# Working through an antibody interface with a PIN domain protein

The starting design is an antibody Fv set against a PIN domain-containing protein from a Flavobacteriales bacterium.

Target: MKLLLDTHVLLWFQAGDQALPKAAEQAIRSEANEAFVSMVSFWEIGLKHSIGKLPLRKPLDVFLSTITEAAFQILPLDIPHIVASSALPLHHRDPFDRMLIGQAKHEGMHLITVDAQFRAYDVPLIGL

Starting design: VH: QVQLVESGPGLVQPSQSLSITCTVSGFSHTYYADHWVRQSPGKGLEWLGVIFWNDSKRYNAAFISRLSITKDNSKSQVFFKMNSLQPNDTAVYYCDRQDVINDESTYWGQGTLVTVSA VL: DVLMTQSPLSLPVSLGDQASISCRSSQTFPEILAWLALEWYLQKPGQSPKLLIYKLSNRAYGVPDRFSGSGSGTDFTLKISRVEAEDLGVYYCFQSLKFPLTFGGGTKLEIK

The predicted pose of the binder on its target:
Amino acid sequence: MKLLLDTHVLLWFQAGDQALPKAAEQAIRSEANEAFVSMVSFWEIGLKHSIGKLPLRKPLDVFLSTITEAAFQILPLDIPHIVASSALPLHHRDPFDRMLIGQAKHEGMHLITVDAQFRAYDVPLIGL
Amino acid sequence: QVQLVESGPGLVQPSQSLSITCTVSGFSHTYYADHWVRQSPGKGLEWLGVIFWNDSKRYNAAFISRLSITKDNSKSQVFFKMNSLQPNDTAVYYCDRQDVINDESTYWGQGTLVTVSA
Amino acid sequence: DVLMTQSPLSLPVSLGDQASISCRSSQTFPEILAWLALEWYLQKPGQSPKLLIYKLSNRAYGVPDRFSGSGSGTDFTLKISRVEAEDLGVYYCFQSLKFPLTFGGGTKLEIK
């Protein structure tokens, strides 16, 4: 399966956080699956850092490089992702979440998340 | 379920220090921020400061000279200390834990009333 | 510091009325950032504040769709399409973009 991690799951997986559900962790670690991280998640991290909501002990570029050096594939943002996101029903208005959902739908990916808000969308979910 | 409980002295004499302990249970996330907020009839809700999971801290400039926030992760506790209390520091004091990624995930204690004698 | 000014301070209503609560910031938030930082809380008597709206217009889990948040620049609004008894209490806006973080002064929603 092709898996797309939401930002929360990415950070938990990188930290070895036990809050990450075992099913989600096992799916990410499985050699049968391809785990993707979106450039949208990097943007969300950078924005939260810039407004003081995510303080880092390292420079932002160093922190993000640690993620890019992991075994994840990086999913760039492309015009079809934007089109898919703009066509989503307005269940909520988080543009980062909506972009991840649009990307997952367009690329045929399972979205790894623990956020129940994602259940409102027609996209396969792991972690709930 | 996530639960936050403030434990404080109730009554404080003028010019003395206030110490409040916030005990957290049922929370296992790595990326969090623990905020301190007080509520008084004259000033409403006032944000006092925050300590993050990595010990980064920010204090409200109005309180920075007399405020210290620390924590003990082994006990799941956050400590609030404020010096030189005066009667206008009488308020209900809250701790509030927020997940720094999921803004929807915020958890408040029930608050503890601190009265500074007139 | 960013001062958050709410109006009205008291909003008497009949059950079933539409209610509108205003919050104005003393500084303009860039539009791209304001949606991240503006929250609304409801405090019922004897309780702690509870998150109602986050990121300007997103309802917290379990919050009914009769609640909606909007705004831009310095002007933000919480609307309740049909007030129910469980909606009574004090509403606070909150900005988390600039330190120190600041609350509005509160709006008490109460029965006429």

Numbering runs sequentially along each chain. The heavy chain covers the target's helix around H8, L11 and W12 and the loop containing L54 and P55. The light chain meets L47, the I51 to K53 stretch and the R93 to F96 patch.

All structures here, and the effect of every mutation, come from computer prediction rather than experiment. Each mutant is built on and compared with the incumbent, the best design so far.

## 1. Heavy-chain Y31V

Problem: Heavy-chain Y31 rests against the target's L11 and A15. What happens with valine there?

Solution: The mutant ranks worse and is dropped. V31 only grazes the target's W12, and neighboring heavy-chain T30 loses A15. Valine is probably too short to reach this nonpolar patch.

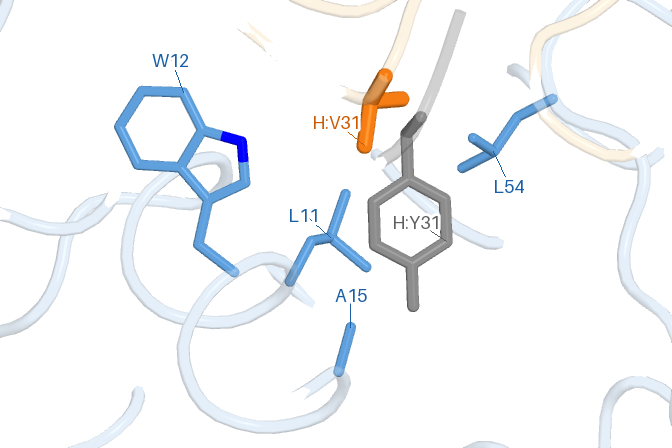
Heavy-chain Y31V, old side chain gray and new one orange, with target L11, W12, A15 and L54 in blue. Dashes in these pictures mark polar contacts in a single prediction; the text goes by what most predictions agree on, which may be fewer bonds.

## 2. Heavy-chain I101V, light-chain W35F

Problem: Heavy-chain I101 touches the target's H8, L11 and L54, while light-chain W35 lies on P95 and F96. What does shrinking both do?

Solution: Predicted binding is improved, making this the incumbent. V101 trades L54 for W12 and hydrogen-bonds to H8 through its backbone. F35 adds D94, and light-chain I32 reaches F96. Smaller side chains may let the loops settle closer, though neither mutation is tested alone.

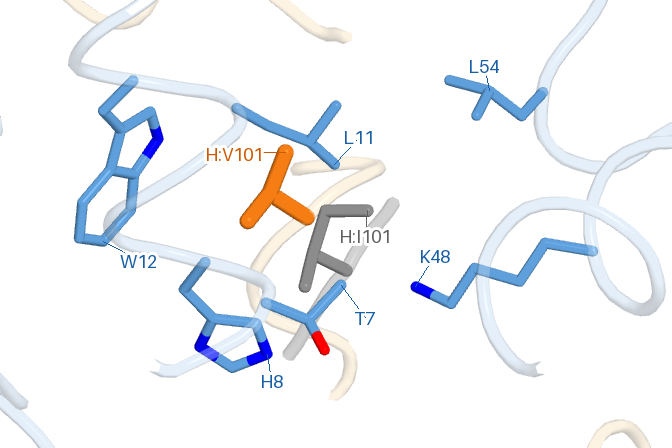
Heavy-chain I101V with target H8, L11, W12 and L54.

## 3. Heavy-chain V100F, light-chain F99S

Problem: Heavy-chain V100 touches the target's L54 and forms a backbone hydrogen bond to K48. Light-chain F99 covers G52. How does adding one ring and removing another fare?

Solution: It ranks far worse, and the model cannot place the antibody reliably. Crowding near L54 or uncovering G52 could be responsible.

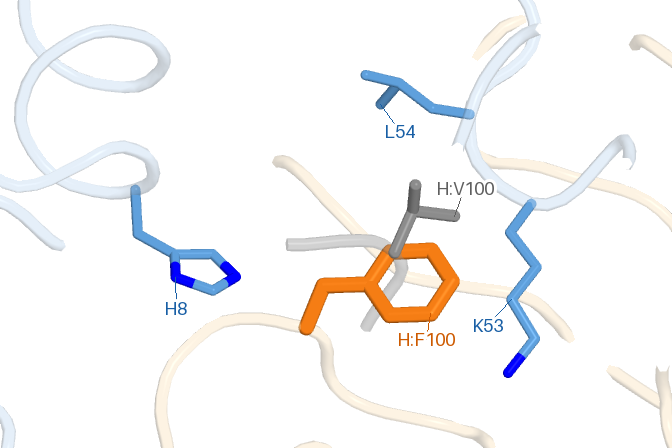
Heavy-chain V100F with target H8, K53 and L54.

## 4. Heavy-chain W53Y and T106S

Problem: Heavy-chain W53 leans on the target's L54 and P55, whereas T106 has no lasting contact. What do tyrosine and serine change?

Solution: Predicted binding is essentially unchanged, so the incumbent stays. Y53 gives up L54, gains R57 and hydrogen-bonds to the P55 backbone, while heavy-chain N54 shifts its bond from P55 to L56. S106 remains uninvolved. Gains and losses seem to cancel.

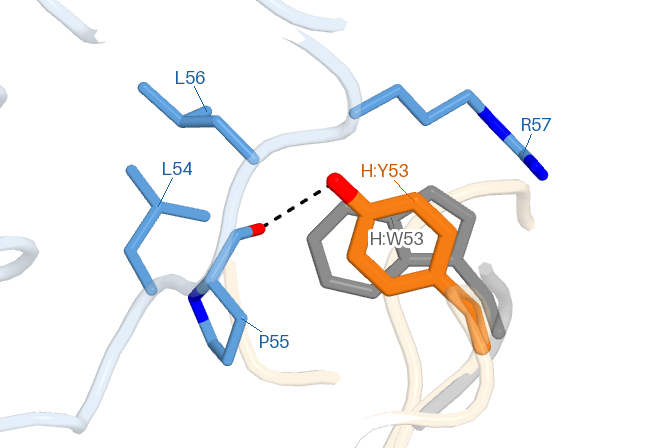
Heavy-chain W53Y with target L54, P55, L56 and R57.

## 5. Heavy-chain W53Y and S56E

Problem: Heavy-chain S56, like W53, touches the target's P55. What if glutamate replaces it alongside W53Y?

Solution: This pair ranks about level and is not kept. Y53 makes the same contacts as before, and E56 merely brushes P55 and L56, with no salt bridge to reward its charge.

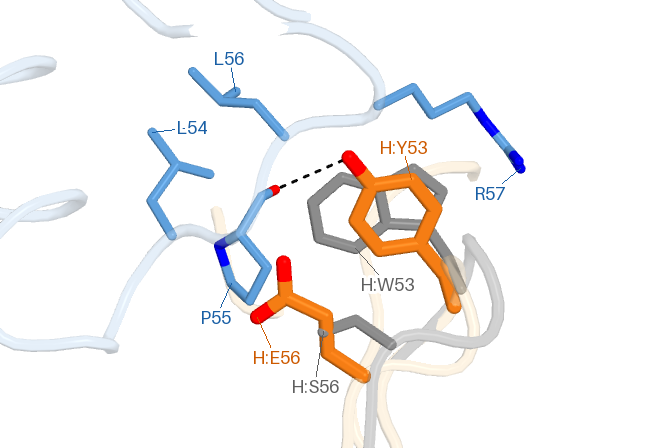
Heavy-chain W53Y and S56E with target L54 through R57.

## 6. Heavy-chain S56N, light-chain A37Y

Problem: Heavy-chain S56 meets the target's P55, and light-chain A37 scarcely reaches K53. What follows from enlarging both?

Solution: The pair is expected to reduce affinity. N56 keeps P55 and Y37 meets I51 and K53, but heavy-chain V101 loses W12, light-chain I32 loses F96 and light-chain F35 loses D94. The added bulk may shift neighboring loops.

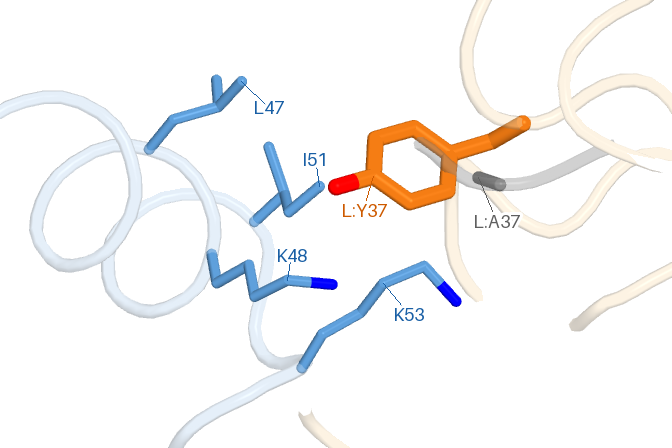
Light-chain A37Y with target L47, K48, I51 and K53.

## 7. Heavy-chain H29L, T30Y, F52W and D103W

Problem: Heavy-chain H29 touches the target's A19, T30 contacts A15 and hydrogen-bonds to D17, F52 sits on P55, and D103 forms a salt bridge with K48. How does a more hydrophobic set compare?

Solution: It ranks below the incumbent. L29 makes little contact, Y30 loses the side-chain bond to D17, and W52 holds P55. W103 lies along K48 and K53 but cannot pair with their charges, a plausible cost that this mutant does not isolate.

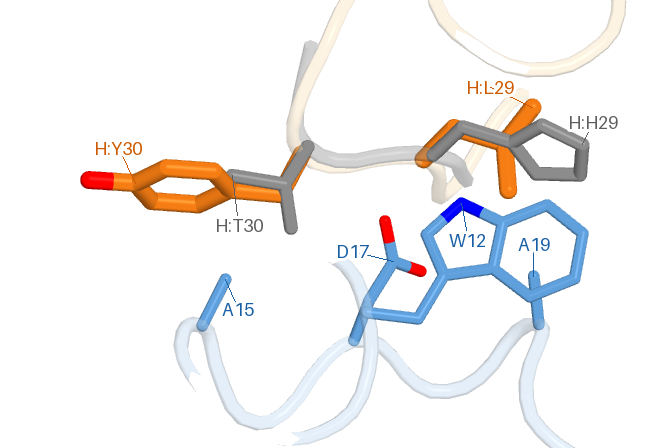
Heavy-chain T30Y and H29L with target W12, A15, D17 and A19.

## 8. Heavy-chain H29A, S56N and V101F, light-chain F99Y

Problem: Heavy-chain H29, S56 and V101 meet the target's A19, P55 and H8 helix respectively, and light-chain F99 meets G52. What is the net effect of replacing them?

Solution: Predicted binding is reduced. F101 spreads to T7, I45, K48 and L54 but loses W12 and the backbone bond to H8. A29 leaves A19, N56 keeps P55, and Y99 hydrogen-bonds to the G52 backbone. Broader contact apparently does not offset the losses.

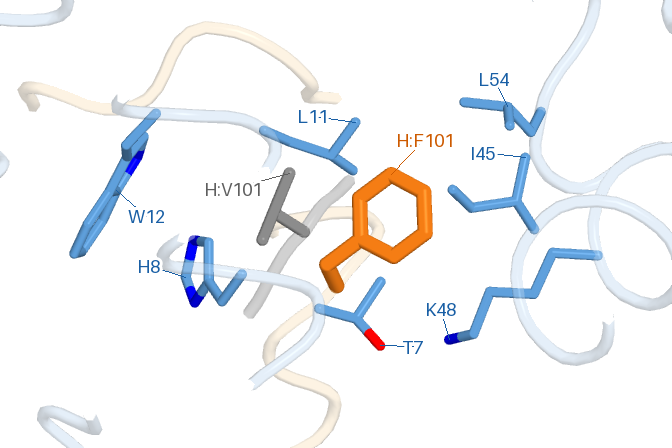
Heavy-chain V101F with target T7, H8, L11, W12, I45, K48 and L54.

## 9. Heavy-chain Y31L, W53Y and S56E, light-chain L101H

Problem: Heavy-chain Y31 touches the target's L11 and A15, W53 and S56 flank P55, and light-chain L101 has no regular partner. Where does this combination rank?

Solution: It ranks better and becomes the incumbent. L31 reaches A15, as valine did not, and Y53 bonds to the P55 backbone. Heavy-chain V101 gains a backbone bond to K48, and N102 meets H8. E56 and light-chain H101 make little or no contact. Since W53Y with S56E was neutral, the gain likely involves Y31L, L101H or their interplay with that pair.

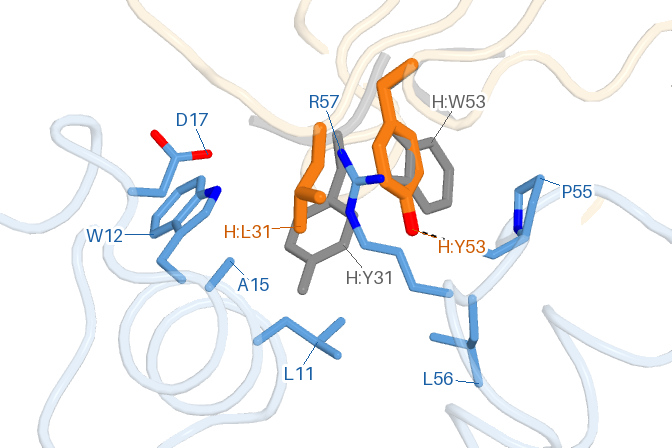
Heavy-chain Y31L and W53Y with target L11, A15, P55 and R57.

## 10. Heavy-chain V100A, light-chain F35Y

Problem: Heavy-chain V100 bonds to the target's K48 through its backbone, and light-chain F35 lies across D94, P95 and F96. What comes of trimming one and giving the other a hydroxyl?

Solution: The change is expected to hurt. Yet A100 retains its bond, Y35 adds one to D94, and heavy-chain D103 gains a salt bridge with K53. The contacts leave this result unexplained.

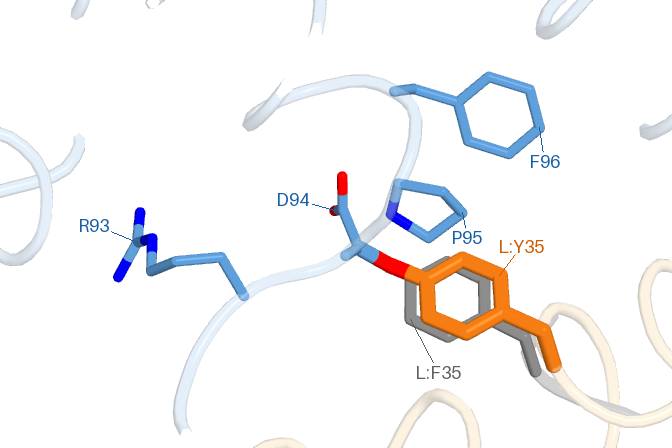
Light-chain F35Y with target R93 through F96.

## 11. Heavy-chain H29S and V101L

Problem: Heavy-chain H29 touches the target's A19. V101 nestles among H8, L11 and W12, with backbone bonds to H8 and K48. How do serine and leucine compare?

Solution: The mutant ranks worse. S29 hardly reaches the target, and L101, like phenylalanine, gains T7 while losing W12 and the H8 bond. The site may prefer valine's compact shape, although both mutants also remove H29.

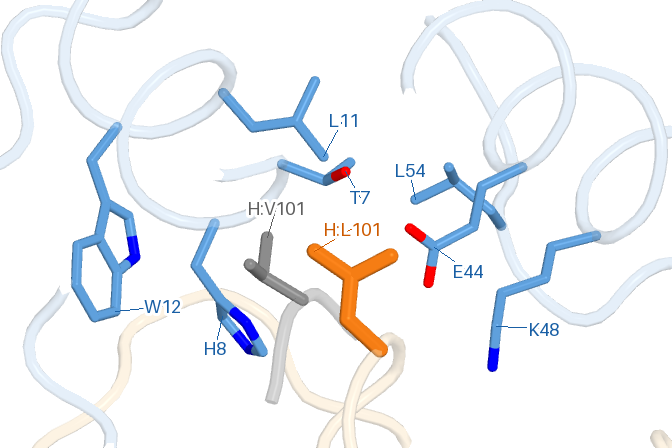
Heavy-chain V101L with target T7, H8, L11, W12 and K48.

## 12. Heavy-chain F52L and V101W

Problem: Heavy-chain F52 rests on the target's P55, and V101 sits against the H8 helix. What do leucine and tryptophan do in their places?

Solution: Predicted binding is sharply reduced, and no trustworthy docking emerges. Tryptophan may overfill the site, but losing the ring against P55 could also matter.

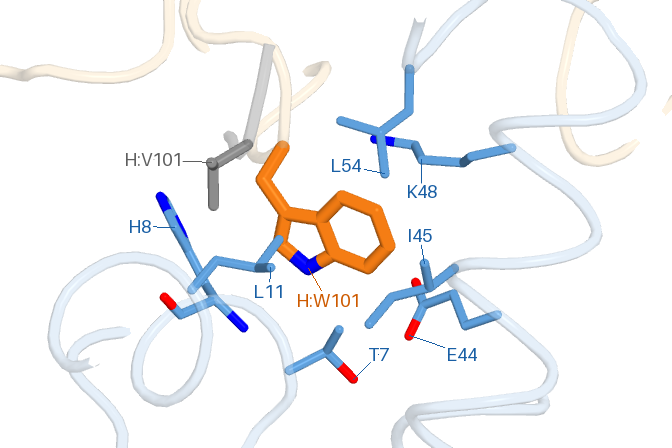
Heavy-chain V101W with target H8, L11, I45, K48 and L54.

## 13. Heavy-chain T30Y, light-chain L97M

Problem: Heavy-chain T30 hydrogen-bonds to the target's D17 through backbone and side chain, and light-chain L97 touches I51. What is the effect of tyrosine and methionine?

Solution: The ranking hardly moves, and the incumbent stands. Y30 keeps the backbone bond and leans on D17, while M97 only skims I51. Threonine's hydroxyl therefore seems dispensable.

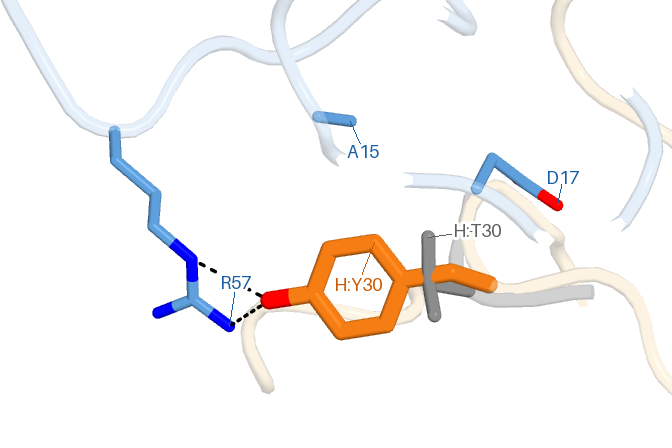
Heavy-chain T30Y with target A15, D17 and R57.

## 14. Heavy-chain D99S

Problem: Heavy-chain D99 just grazes the target's W12. Does serine make a difference?

Solution: The mutation is expected to enhance affinity and is kept. S99 has no consistent contact, but heavy-chain D103 now pairs with K53, light-chain Y54 bonds to Q117, and light-chain F35 exchanges F96 for R93. The benefit appears indirect, perhaps from removing an unpaired charge near a nonpolar surface.

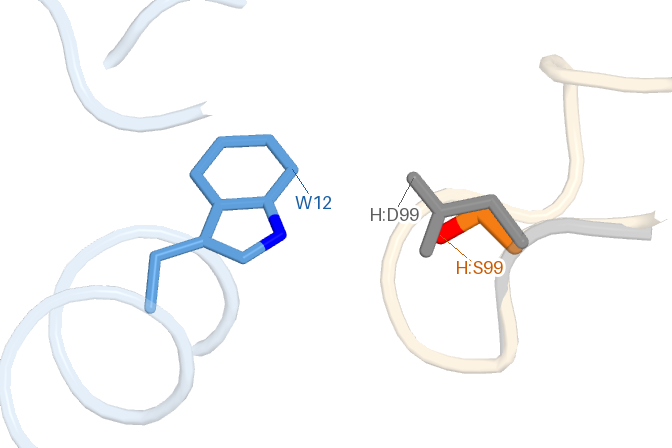
Heavy-chain D99S with target W12.

## What the predictions favor

The best design carries heavy-chain Y31L, W53Y, S56E, D99S and I101V with light-chain W35F and L101H. It ranks far better than the start, with a confidently predicted interface.

Final design: VH: QVQLVESGPGLVQPSQSLSITCTVSGFSHTLYADHWVRQSPGKGLEWLGVIFYNDEKRYNAAFISRLSITKDNSKSQVFFKMNSLQPNDTAVYYCDRQSVVNDESTYWGQGTLVTVSA VL: DVLMTQSPLSLPVSLGDQASISCRSSQTFPEILAFLALEWYLQKPGQSPKLLIYKLSNRAYGVPDRFSGSGSGTDFTLKISRVEAEDLGVYYCFQSLKFPHTFGGGTKLEIK

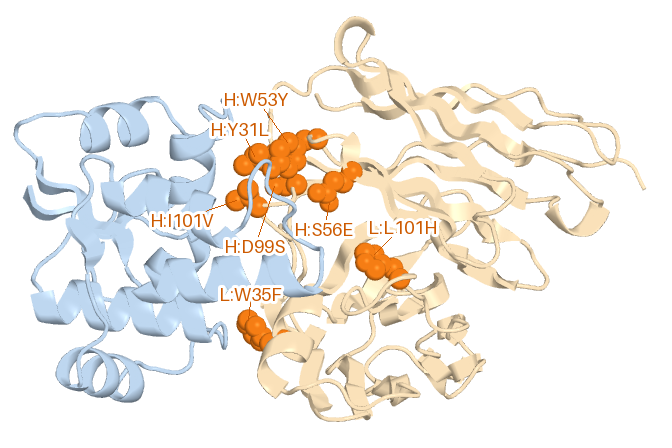
The final complex, target pale blue and binder pale orange, with side chains that differ from the start as orange spheres.

Against the target's H8, L11 and W12, the predictions favor compact valine at heavy-chain 101, its backbone bonding to H8 and K48. Heavy-chain 31 suits a hydrophobic side chain long enough to reach A15, and heavy-chain 99 prefers serine to aspartate.

The best design also sets aromatic rings against the target's prolines, with heavy-chain F52 and Y53 on P55 and light-chain F35 on P95. Light-chain I32, L36, L97 and F99 cover the region of L47, I51 and G52. Charges are paired: heavy-chain D103 with K48 and K53, and light-chain K55 with E44 and D94.

The predictions disfavor valine at heavy-chain 31. On the weaker evidence of combined mutations, they also argue against bulk at heavy-chain 100 and 101 or light-chain 37, and against replacing heavy-chain H29 or D103. Extra contacts alone do not ensure better predicted binding.